Q: What is the target, and how does the starting design sit on it?

Target, a cupin from Methylophaga: MKHFSLWCLVSLIVFTGKLAADDQAYSGQNLLQSGVDVLGQPLVYPEGTPRITSDIITLAPGEAGKPHIHQIPMFAYVLSGSISVDYGEHGVRTFNAGEALLEAQNVVHFGFNPGSEPVSLLVVYIGSEDLPNASLP

Starting design, a 77-residue minibinder: MLSFEEEIIAAEKKGDDAPFRQAVYREAFKELGEIDPEIFSELRRKYAKLARETGDYRKHAREFIKRLKEKQEEKKQ

This is the structural model for those sequences.
Amino acid sequence: MKHFSLWCLVSLIVFTGKLAADDQAYSGQNLLQSGVDVLGQPLVYPEGTPRITSDIITLAPGEAGKPHIHQIPMFAYVLSGSISVDYGEHGVRTFNAGEALLEAQNVVHFGFNPGSEPVSLLVVYIGSEDLPNASLP
Amino acid sequence: MLSFEEEIIAAEKKGDDAPFRQAVYREAFKELGEIDPEIFSELRRKYAKLARETGDYRKHAREFIKRLKEKQEEKKQ
């Protein structure tokens, strides 16, 4: 206890020891803050007139989606279950309930449910009127 | 719904690894009831490459499923 207040004072501290909760308008949990996608690639917002689309996607046990690409950023949050995503040469990643991600931009991928329970995701396409939310390769 | 064989033929015609991996995944899940995504990830590069290099997508799809079953059984022990 005593040691923490000491450092806060010396190192311009106030940024290291500031009371994190005091700056929030509401109590909450940060799920994600990032400028890069799941593969570490910088995200690029589309030009043109914005068009946000949000869907609930569900995969039954064993179900897989078609391989596809997003030219635009996509946020996803796993509501229940688990989803695995095949990113081709970049490997397979698994996301569990309560996890959020910024989907790979401009990389062919497909999601699949390798488990025994359904998976449900909230997805948000951060798109524009001039681009599709997804394309087939 | 395409059958496993139909999906493999489509992947072969396109020379495309993603339809091949999907076909294997679906057939393997049908046979095994569950897939360990880490084991799937580990094996898919090898068998997708072999399928492309030899052109024998059916053979390497079957080898992939067989090997996947073996490794999942080993992990359970």

A: All structures and binding outcomes here are computed, not measured. The binder's second helix lies along the target's Pro61 to Pro67 loop, Phe110 and Phe112. The following binder loop meets target Pro114, and the third helix reaches target Asp86 and Val92.

Q: Taking mutated positions as the binder's and their partners as the target's, start with Tyr25 to Thr and Arg26 to Phe. Tyr25 packs against Phe112 and Pro114 and hydrogen-bonds to the Gly62 and Asn113 backbones; Arg26 bonds to Ala64's backbone. Is this variant predicted to bind better?

A: Probably not; it is predicted to fall short. No reliable pose emerges, perhaps because threonine cannot fill the ring's space.

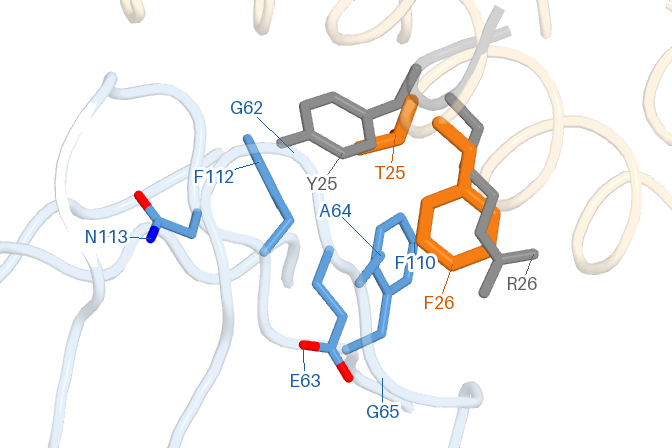
Tyr25 to Thr and Arg26 to Phe, overlaid on the earlier pose near Ala64 and Phe112, with old side chains gray, new ones orange and target residues blue. Each close-up shows one of several predicted models, with close polar atoms joined by dashes; the text follows the consensus of the predictions, so the two can differ.

Q: Phe29 rests on Pro61, Gly62 and Pro114, while Glu34 grazes Pro114. Phe29 to Leu with Glu34 to Arg is predicted to impair recognition. True?

A: True, and severely, by prediction. The binder finds no convincing placement, so contacts cannot say which mutation is responsible.

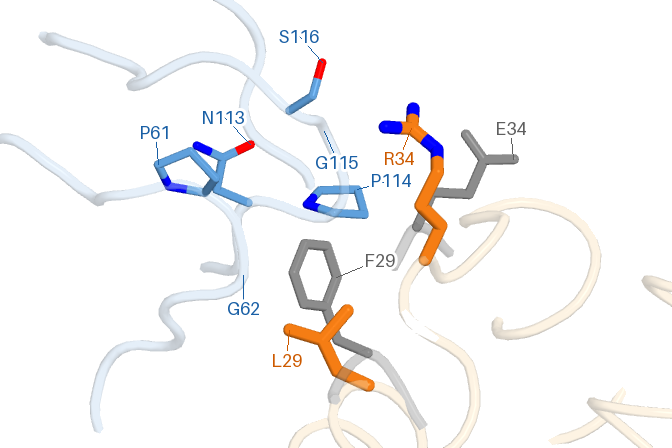
Phe29 to Leu and Glu34 to Arg near Pro61 and Pro114.

Q: At those same Tyr25 and Glu34 sites, would Tyr25 to Phe with Glu34 to Val be expected to raise or lower binding?

A: Raise it greatly, most likely, making this the best design so far. Phe25 keeps the ring's packing without the hydrogen bonds, and Val34 settles against Gly115 and Ser116. This largely nonpolar patch may prefer a ring with no hydroxyl to bury.

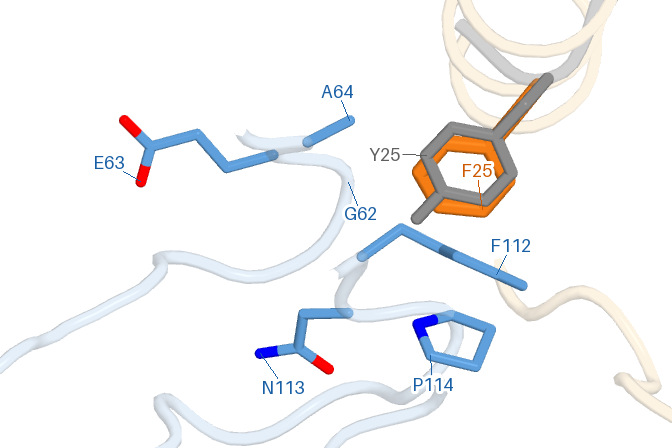
Tyr25 to Phe among Gly62, Ala64, Phe112 and Pro114.

Q: Next come Phe29 to Thr, between the prolines, and Ile35 to Met, whose backbone bonds to Pro114's. Is this expected to beat the best design so far?

A: Probably not; it would fall far short. Met35 keeps the bond and adds packing, but Thr29 only brushes Gly62. Losing the ring's proline contacts is a plausible cause.

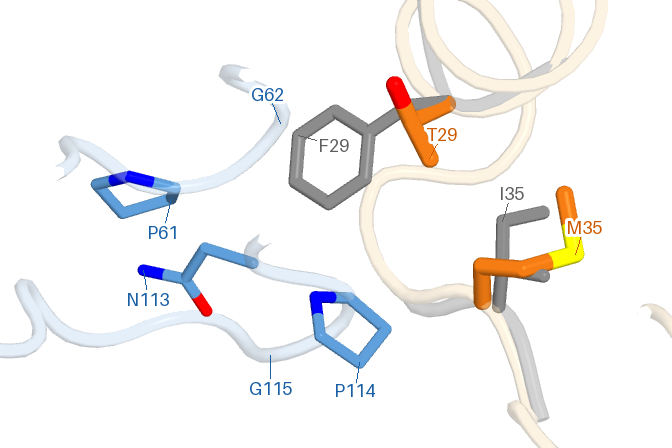
Phe29 to Thr and Ile35 to Met beside Gly62 and Pro114.

Q: Phe25 lies against Gly62, Ala64 and Phe112 through Pro114, with Phe29 on the prolines. Would Phe25 to Tyr with Phe29 to Arg impair modelled recognition?

A: Yes, heavily, in the prediction. Tyr25 and Arg29 bond to the backbones of Asn113 and Gly115 respectively, but neither packs on Pro114. Those bonds apparently cannot replace the packing.

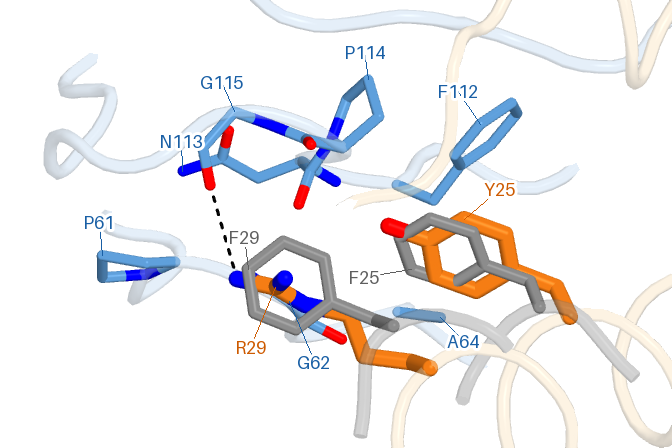
Phe25 to Tyr and Phe29 to Arg around Phe112, Asn113 and Gly115.

Q: For the same two rings, is Phe25 to Trp with Phe29 to His predicted to raise or lower binding?

A: Lower it sharply, most likely. His29 keeps the proline contacts, but Trp25 shifts toward Ser84, Val92 and Phe110, suggesting it is too bulky for the original niche.

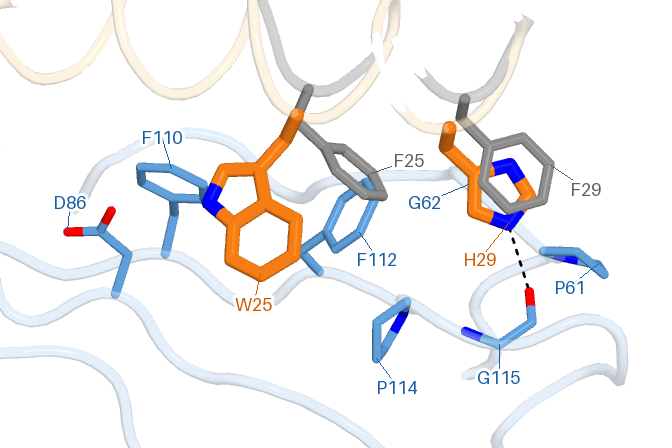
Phe25 to Trp and Phe29 to His near Phe110, Phe112 and Pro114.

Q: Arg21 forms a salt bridge with Asp86, Gln22 bonds to Gly65's backbone, and both touch Phe110. Would Arg21 to Tyr with Gln22 to Asn be expected to bind better?

A: No, far worse is expected, with no dependable pose. Tyrosine lacks the charge for Asp86, and asparagine has less reach; either could matter.

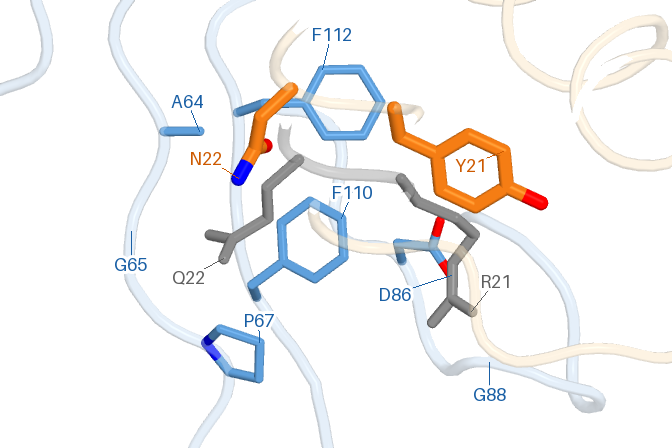
Arg21 to Tyr and Gln22 to Asn near Gly65, Asp86 and Phe110.

Q: Arg44 also pairs with Asp86 and bonds to the Gly88 and Gly91 backbones. Arg44 to Leu, with Phe29 to Thr at the prolines, would impair computed recognition. True?

A: True; the predicted loss is large. Leu44 hardly reaches Asp86 or Val92, and Thr29 packs only on Gly62. Both Thr29 variants fare poorly, so Arg44's loss need not be the cause.

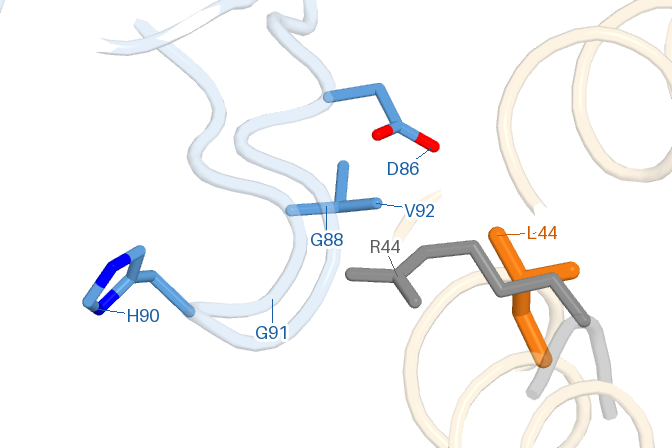
Arg44 to Leu near Asp86, Gly88 and Val92.

Q: Arg26 bonds to Ala64, and Phe29 spans the prolines. Would Arg26 to Lys with Phe29 to His be expected to raise or lower binding?

A: Raise it, most likely, and both carry forward. Lys26 packs on Ala64. His29 retains the ring's packing and adds hydrogen bonds to the Gly62, Pro114 and Gly115 backbones, which plausibly helps. That also points to tryptophan as the earlier problem.

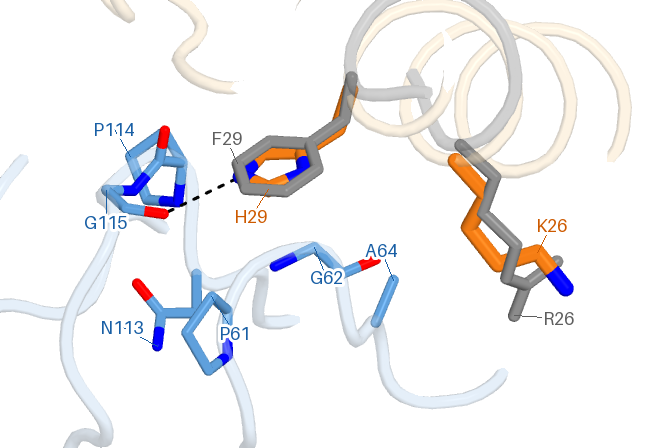
Arg26 to Lys and Phe29 to His near Ala64, Pro114 and Gly115.

Q: His29 holds those contacts, and Phe40 leans on Phe112. Is His29 to Ala with Phe40 to Asn predicted to bind better?

A: Probably not; it would fall well behind. Ala29 touches only Gly62, and Asn40 scarcely meets Phe112. Removing both rings likely leaves nonpolar target surface uncovered.

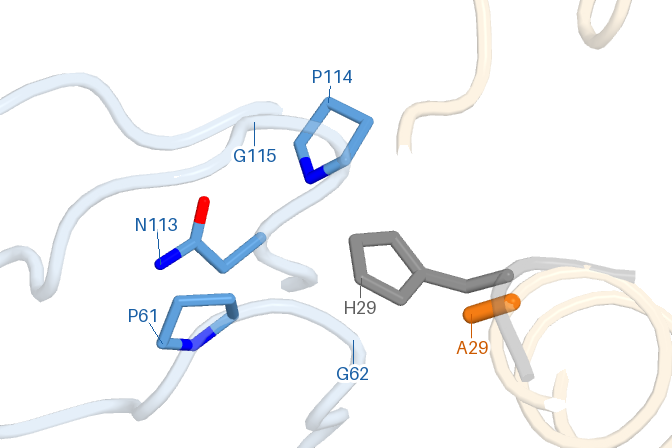
His29 to Ala beside Pro61, Gly62 and Pro114.

Q: Pro19 now touches Pro67, and Arg45 bonds to Glu89's backbone. Pro19 to Leu with Arg45 to Ile is expected to impair recognition. True?

A: Not true; predicted recognition improves, giving a new best design so far. Leu19 stays on Pro67, while Ile45 merely skims Gly88. These contacts do not readily explain the gain.

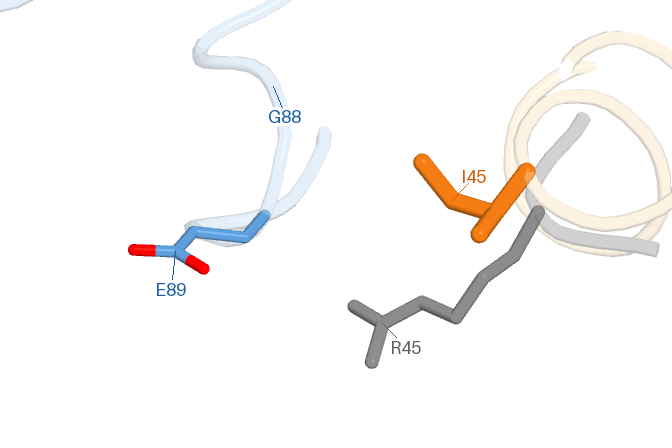
Arg45 to Ile near Gly88 and Glu89.

Q: Lys26 packs on Ala64, and Pro37 on Pro114. Is Lys26 to Gln with Pro37 to Ala predicted to raise or lower binding?

A: Neither, most likely, so they are not kept. Gln26 adds a bond to Ala64's backbone, while Ala37 makes only faint contact. Both positions may be tolerant, or the effects may cancel.

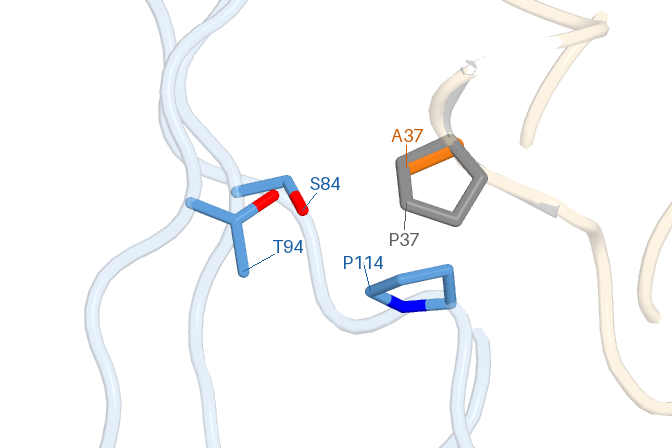
Pro37 to Ala near Ser84, Thr94 and Pro114.

Q: With His29 on the prolines and Arg44 paired with Asp86, would His29 to Tyr and Arg44 to Ala be expected to bind better?

A: Probably not; they would be even, and the design stays unchanged. Tyr29 preserves the ring packing and the Gly115 bond. Ala44 loses the salt bridge, which seems dispensable here, perhaps because Arg21 still meets Asp86.

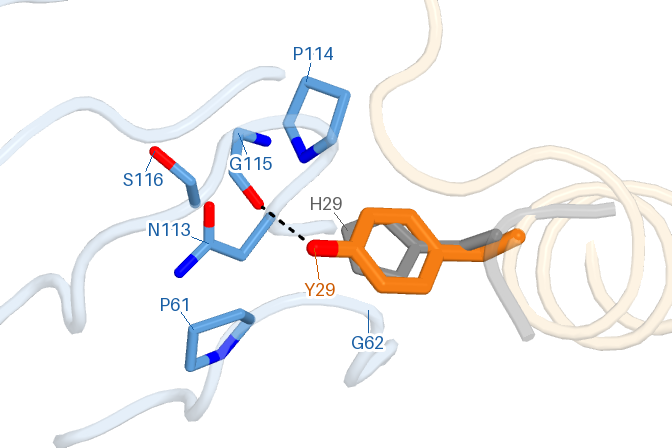
His29 to Tyr among Pro61, Pro114 and Gly115.

Q: Val34 packs on Gly115 and Ser116; His60, in the fourth helix, has no lasting target contact. Would Val34 to Glu with His60 to Phe impair modelled recognition?

A: No, predicted recognition stays steady, and neither is adopted. Glu34 keeps the packing and bonds to Ser116; Phe60 stays off the interface. This hints that Phe25, more than Val34, drove their joint gain.

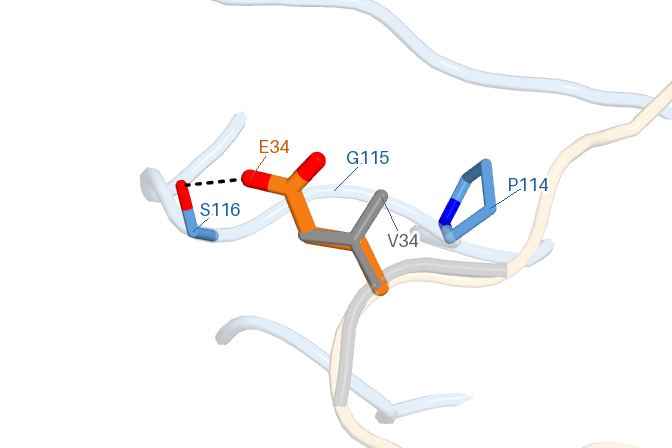
Val34 to Glu beside Gly115 and Ser116.

Q: Phe25 sits against Phe112, and Lys26 against Ala64. Would Phe25 to Tyr with Lys26 to Arg be expected to raise or lower binding?

A: Lower it greatly, most likely, although Tyr25 bonds to Asn113's backbone and Arg26 to Ala64's. Arg26 was present during the earlier large gain, so the hydroxyl is the likelier burden.

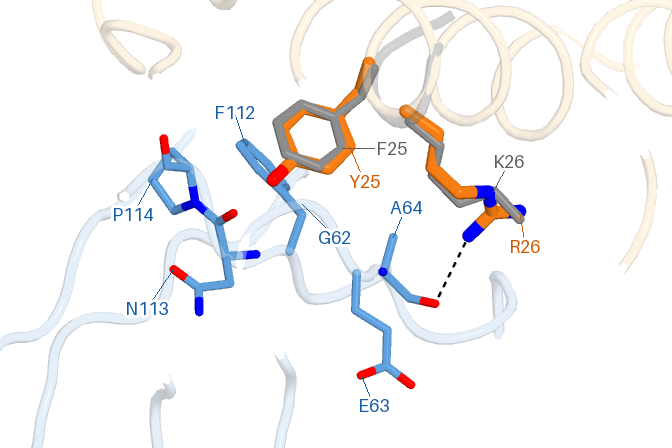
Phe25 to Tyr and Lys26 to Arg near Ala64, Phe112 and Asn113.

Q: Ala18 touches Pro67; Gln22 packs on Ala64 and Phe110 and bonds to Gly65. Is Ala18 to Phe with Gln22 to Met predicted to bind better?

A: Probably not; predictions put them level, so neither is kept. Phe18 extends to Tyr87, Gly88, Val108 and Phe110, while Met22 retains only Phe110. Added packing may offset the lost bond.

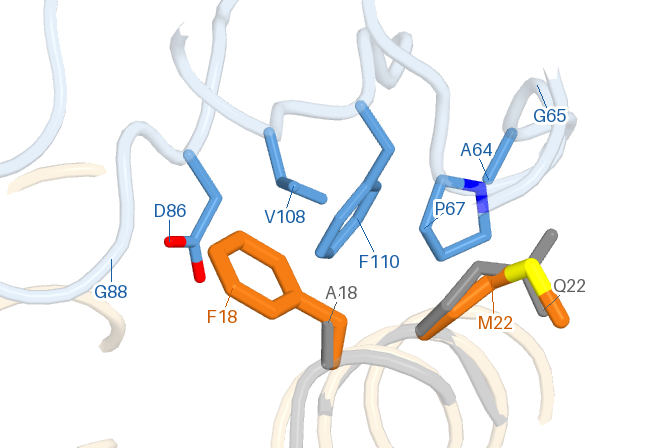
Ala18 to Phe and Gln22 to Met near Pro67, Val108 and Phe110.

Q: From those same contacts, Ala18 to Leu with Gln22 to Glu is predicted to impair recognition. True?

A: True, as modelled. Leu18 reaches Asp86, Val108 and Phe110, but Glu22 loses the Gly65 bond. A carboxylate may sit poorly against Phe110, though neither mutation is isolated.

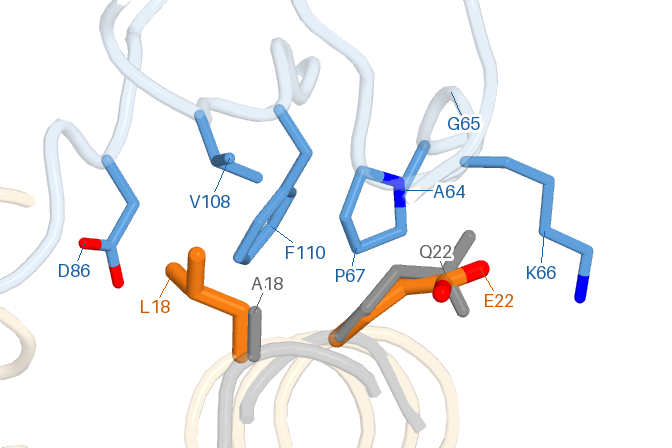
Ala18 to Leu and Gln22 to Glu near Gly65, Asp86 and Phe110.

Q: Which design is best overall?

A: The one carrying Leu19, Phe25, Lys26, His29, Val34 and Ile45. It is predicted to bind far better than the start, with a confidently modelled interface.

Final design: MLSFEEEIIAAEKKGDDALFRQAVFKEAHKELGVIDPEIFSELRIKYAKLARETGDYRKHAREFIKRLKEKQEEKKQ

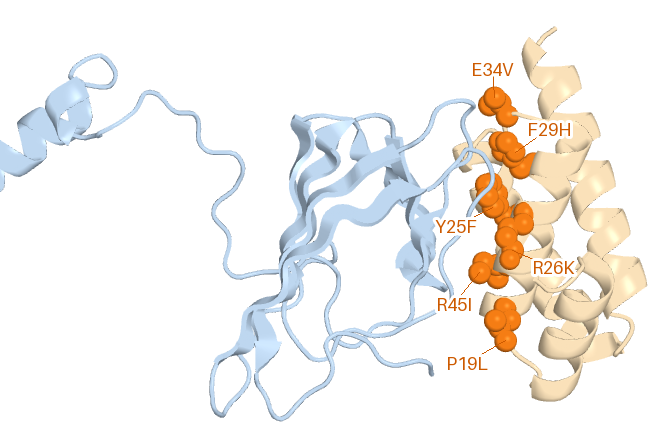
The final complex, with the target pale blue, the binder pale orange and side chains differing from the start as orange spheres.

Q: What does this target want from a binder?

A: The predictions favor two binder rings around target Pro114: phenylalanine at position 25, also against Phe112, and histidine or another flat ring at 29, also against Pro61. They favor keeping binder Arg21 for Asp86, Gln22 for Gly65, Phe40 for Phe112 and Leu19 by Pro67, though paired mutations blur each contribution. Binder positions 34, 37, 44 and 45 look more forgiving. The predictions discourage tyrosine, tryptophan or threonine at 25, nonaromatic residues at 29, possibly an acid at 22, and trading ring packing for hydrogen bonds.